Researcher: The target is a cupin from Actinomycetes: MPFITAAEAPRFENEHASFIGLAAPSRGATENCAWRLTLKPGVAAPPHALDREEIFVAVSGSMNVTIDGETHSVAAGDALIVPAHQQFAMANPHAEPFEAVVVLPVGGQGLIPGQPPITAPWAR

The starting design is a 79-residue minibinder: SYPKKSEEEMKEMAKEIREMFKEMRENGYKGEPLEKIKKAYKIYAEIVKEQSDSDEIHMILYDLFMDLASIKDEYKKSQ

How does it sit?

Modeller: Mostly on its helix 3. Binder M59 lies against target F12, N14, P121 and W122, binder Y62 covers target A120 to W122, and binder F65 nestles among target H48, G110, L111, I112 and I118. Helix 2 rests on the target loop at Q115 and P116. All structures and outcomes here are computed, not measured in an assay.

Researcher: Can I order A45V/D53Q without expecting to lose binding?

Modeller: No, predicted binding drops. On binder helix 2, A45 touches target P116, whereas valine finds no steady partner, and binder V48 loses P116 too. Binder loop position 53 only grazes target R124 either way. The branched valine may fit poorly, but this trial cannot separate the mutations. The starting design remains the reference, the best so far.

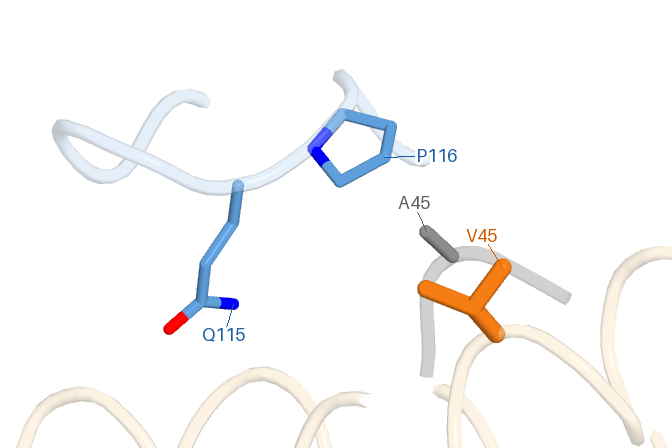
A45V beside target Q115 and P116, with the old side chain gray, the new one orange and target residues blue. Here and below, any dashes link polar atoms that lie close in one sampled model; the text follows the consensus of the predictions, so the two can differ.

Researcher: Is complex formation favoured or disfavoured by D63S?

Modeller: Disfavoured, in the prediction. D63, on binder helix 3, hydrogen-bonds to target N14 but sits near the like-charged target E15. Serine removes that charge yet hardly reaches N14, suggesting the bond outweighs the repulsion.

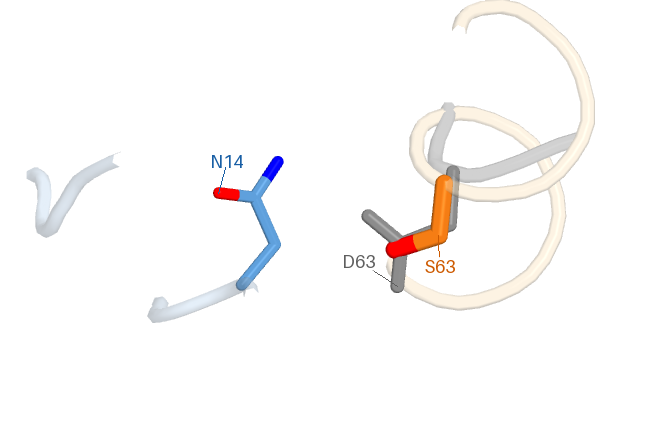
D63S beside target N14.

Researcher: Judge the Y41H variant: does binding drop?

Modeller: No, modelled binding holds about steady. Both rings lie against target Q115 from helix 2. Histidine adds a hydrogen bond to the backbone of target G114, while binder V48 loses target P116. With no clear gain, the reference keeps tyrosine.

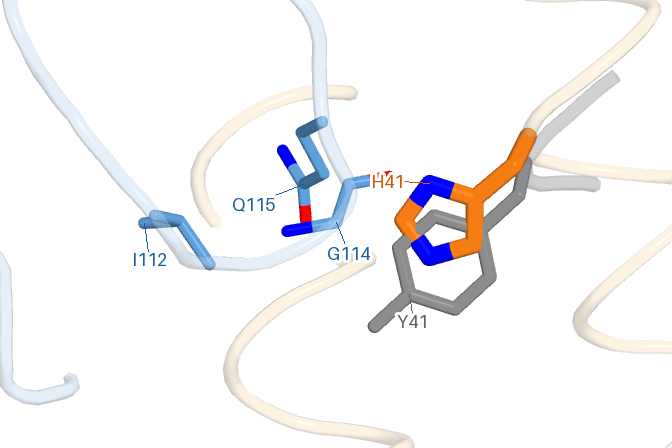
Y41H with target I112, G114 and Q115.

Researcher: Can I order D53W/A69I without sacrificing binding?

Modeller: Yes, binding is expected to stay about level. Binder W53 makes a backbone hydrogen bond with target R124 as binder S52 loses its own. On helix 3, isoleucine keeps alanine's contact with target I112 and adds P46. The extra contacts bring no clear advantage, so neither mutation is kept.

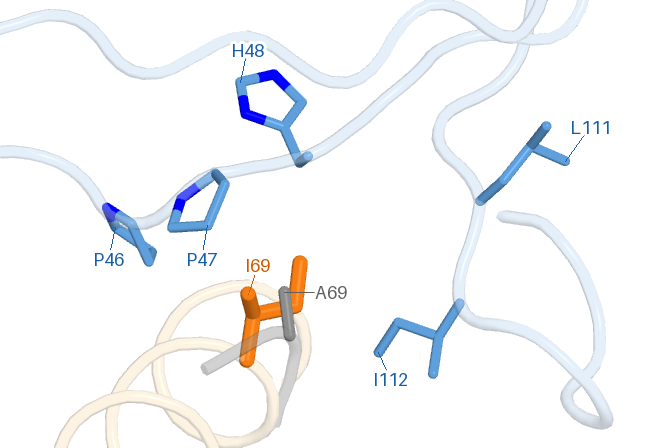
A69I with target P46, P47, H48, L111 and I112.

Researcher: Does L61F/Y62V favour or disfavour the complex?

Modeller: It favours it, by prediction. On binder helix 3, L61 only brushes target I118, while phenylalanine settles against it. Valine at 62 keeps target A120 and W122 but gives up P121. Binder V48 also gains target I118, and binder K49 gains target P116. A larger hydrophobic group beside a smaller one may match this nonpolar loop better, though this trial credits only the pair. It becomes the reference.

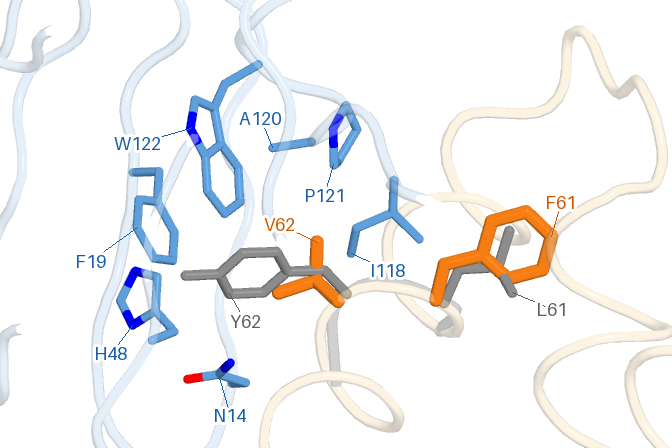
L61F/Y62V with target residues including I118, A120, P121 and W122.

Researcher: Judge F61I/F65W: does binding fall?

Modeller: Yes, predicted binding falls sharply. Isoleucine still meets target I118. Tryptophan at binder 65 adds backbone-mediated hydrogen bonds with target Q115 and P116 but loses target H48, and binder V62 loses target A120. The bigger ring may sit badly, although either mutation could be responsible.

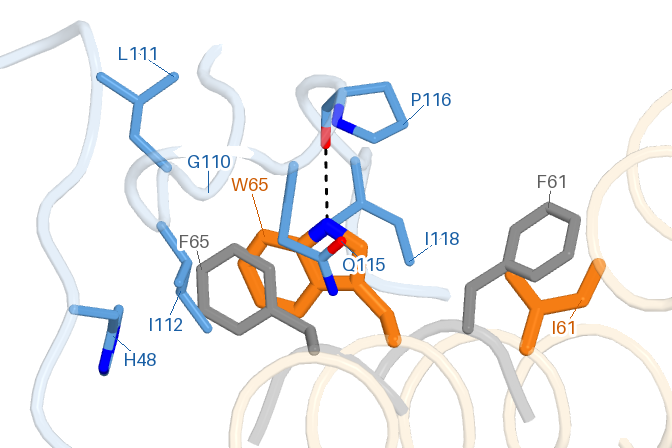
F61I/F65W with target residues including H48, Q115, P116 and I118.

Researcher: Can I order K49I without worrying about binding?

Modeller: Yes, binding is predicted to improve. On helix 2, lysine rests against target P116, whereas isoleucine only skims P116 and P117. The contacts around it rearrange: binder K38 gains a backbone hydrogen bond with target Q115, binder K42 and E46 meet target P116, and binder Y44 and V48 let go. The benefit may come from this reseating more than from isoleucine's own contacts. K49I joins L61F/Y62V in the reference.

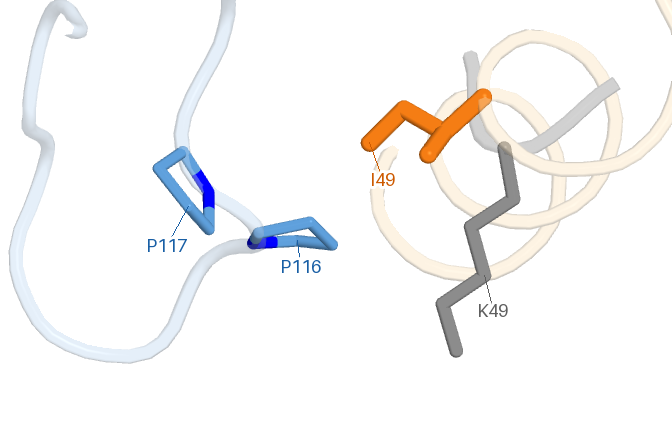
K49I near target P116 and P117, with the old binder laid onto the new pose.

Researcher: Is complex formation favoured or disfavoured by F61M/V62S?

Modeller: Strongly disfavoured, as modelled. Methionine scarcely reaches target I118, phenylalanine's partner. In the reference, binder V62 touches target I118, A120, P121 and W122, and serine retains only P121. Together the mutations probably strip away too much hydrophobic packing.

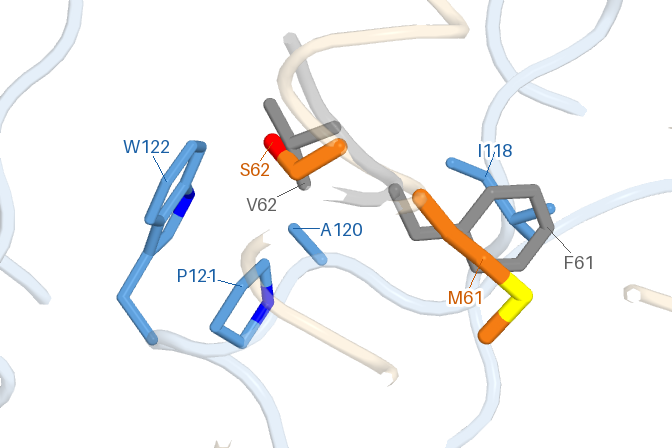
F61M/V62S with target I118, A120, P121 and W122.

Researcher: Judge V62Y: does binding drop?

Modeller: Yes, computed binding drops steeply. Restoring tyrosine alone shows that valine matters in this reference. Both touch the same four target residues, so the contacts don't explain it; perhaps the compact valine fits with less strain.

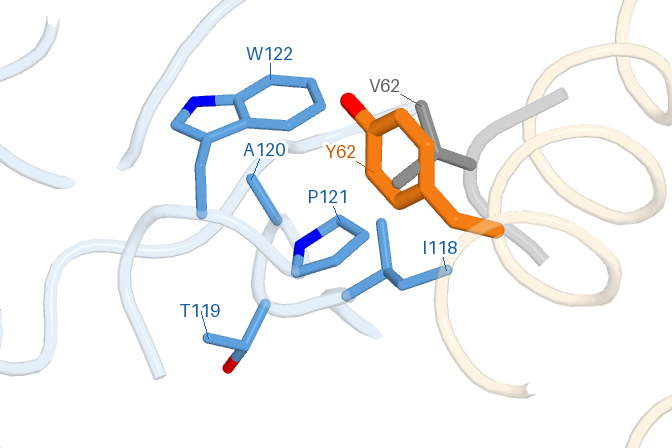
V62Y with target I118 through W122.

Researcher: Can I order H58Y/F65W and expect to keep binding?

Modeller: No, a large loss is predicted. On helix 3, tyrosine keeps histidine's packing against target P121 and R124 but lacks its hydrogen bond to R124. Tryptophan again trades target H48 for hydrogen bonds with Q115 and P116. Both trials containing F65W fare badly, which casts suspicion on it without isolating it.

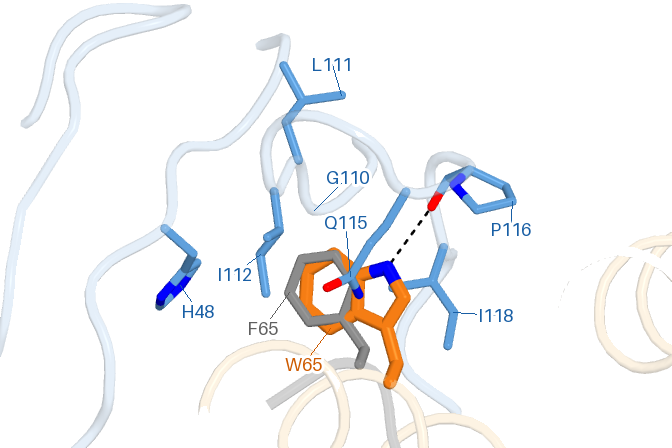
F65W with target residues including H48, I112, Q115 and P116.

Researcher: Does K42M/S70F favour or disfavour the complex?

Modeller: It disfavours it, in the prediction. Binder 42, on helix 2, still touches target P116, and binder 70, on helix 3, still touches target P46. Only binder E46's contact with P116 is lost. The added hydrophobic surface finds no new partners, and neither mutation can be singled out.

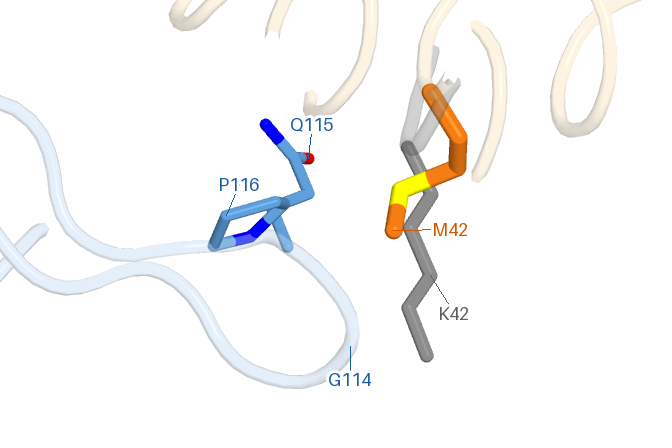
K42M with target G114, Q115 and P116.

Researcher: Judge A45R/D63E: does binding weaken?

Modeller: Yes, predicted binding weakens greatly. In the reference, binder A45 touches target P116 and binder D63 hydrogen-bonds to target N14. The variant cannot be placed reliably, so its contacts are unknown. Arginine might crowd the proline, or glutamate might bring its charge nearer target E15.

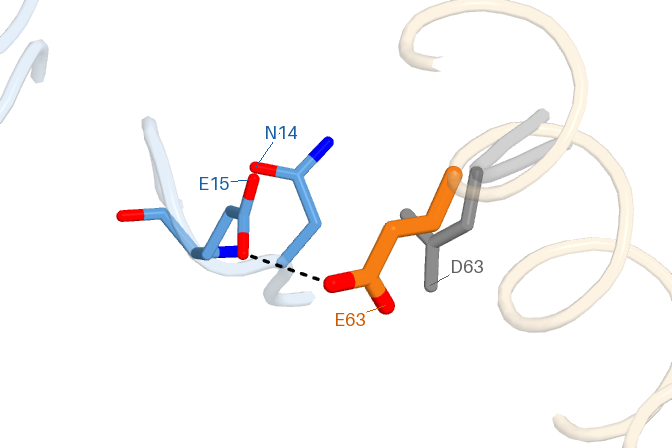
D63E with target N14 and E15.

Researcher: Can I order F61I by itself without losing binding?

Modeller: No, binding is expected to drop. Isoleucine still contacts target I118, but helix 2 slips back towards its earlier arrangement: binder K38, K42 and E46 release the target while Y44 and V48 return. The phenyl ring may help maintain the newer seating.

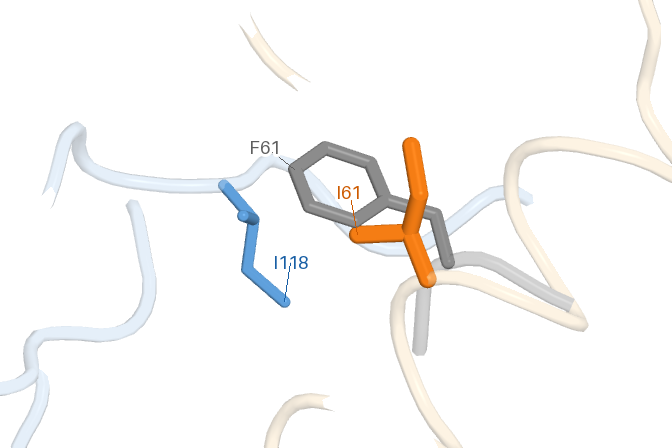
F61I beside target I118.

Researcher: Is complex formation favoured or disfavoured by E74K?

Modeller: Disfavoured, as computed. This reverses a charge on binder helix 3, but neither side chain has a lasting contact with the target, so the contacts offer no explanation.

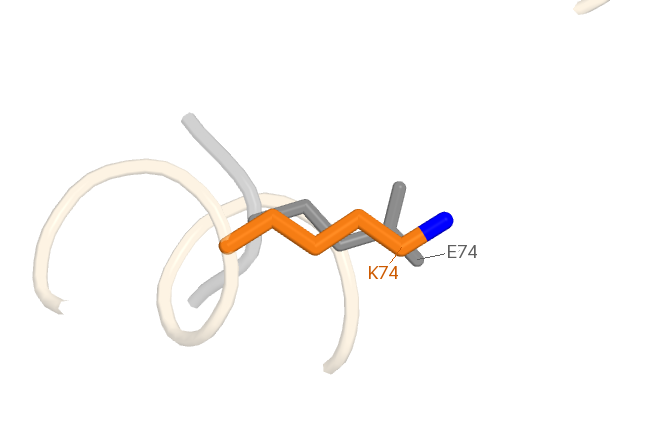
E74K, with no target residue close enough to draw.

Researcher: Judge F61L: does binding drop?

Modeller: Yes, modelled binding drops. The original leucine makes only glancing contact with target I118, and helix 2 reverts as it does with isoleucine. This isolates a contribution from phenylalanine, plausibly through its longer reach and broad face.

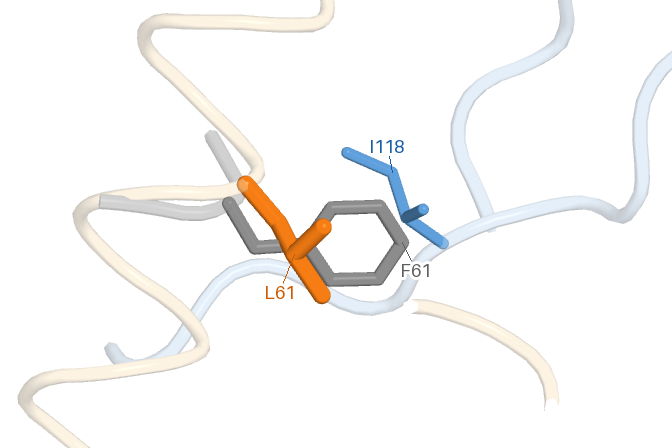
F61L beside target I118.

Researcher: Can I order F61Y without giving up binding?

Modeller: No, predicted binding declines. Tyrosine lies against target I118 as phenylalanine does, yet the same helix 2 contacts revert. An aromatic ring alone seems insufficient, and the added hydroxyl may be awkward to accommodate.

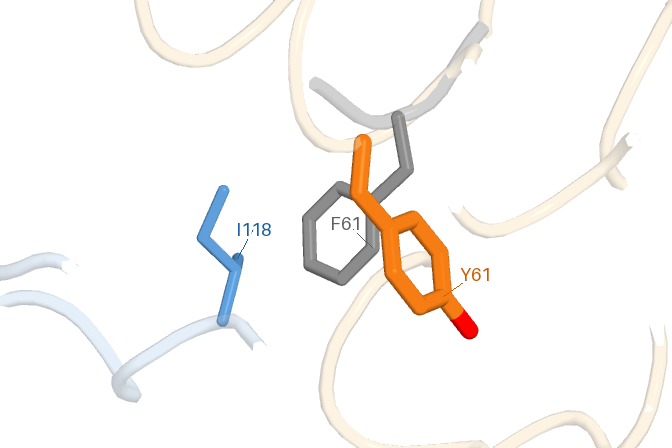
F61Y beside target I118.

Researcher: Which design comes out best overall?

Modeller: The one carrying K49I/L61F/Y62V, with a confidently modelled interface and predicted binding far better than the start: SYPKKSEEEMKEMAKEIREMFKEMRENGYKGEPLEKIKKAYKIYAEIVIEQSDSDEIHMIFVDLFMDLASIKDEYKKSQ

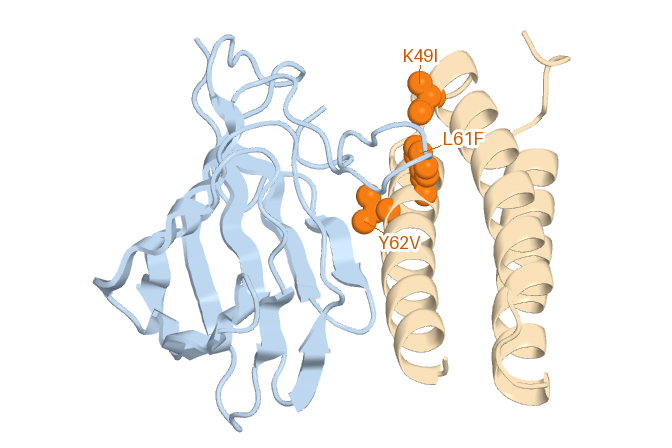
The whole final complex, target pale blue and binder pale orange, with the K49I/L61F/Y62V side chains as orange spheres.

Researcher: What does this target want from a binder?

Modeller: The predictions favour closely fitted hydrophobic packing from helix 3 onto the target loop from I118 to W122. At binder 61, phenylalanine beats leucine, isoleucine and tyrosine. At 62, compact valine beats tyrosine by a wide margin. At 63, aspartate, bonded to target N14, beats serine. Binder M59, F65 and H58 also carry the interface, through nonpolar packing and histidine's hydrogen bond to target R124, though none is varied alone.

On helix 2, the predictions favour isoleucine at 49, with binder K38, Y41, K42, A45 and E46 lining target Q115 and P116. Paired mutations suggest, less firmly, avoiding larger residues at binder 45, serine at 62 and tryptophan at 65. Lysine at 74 is disfavoured despite having no steady target contact. Extra contacts or hydrogen bonds alone do not ensure better predicted binding, especially when they displace existing ones.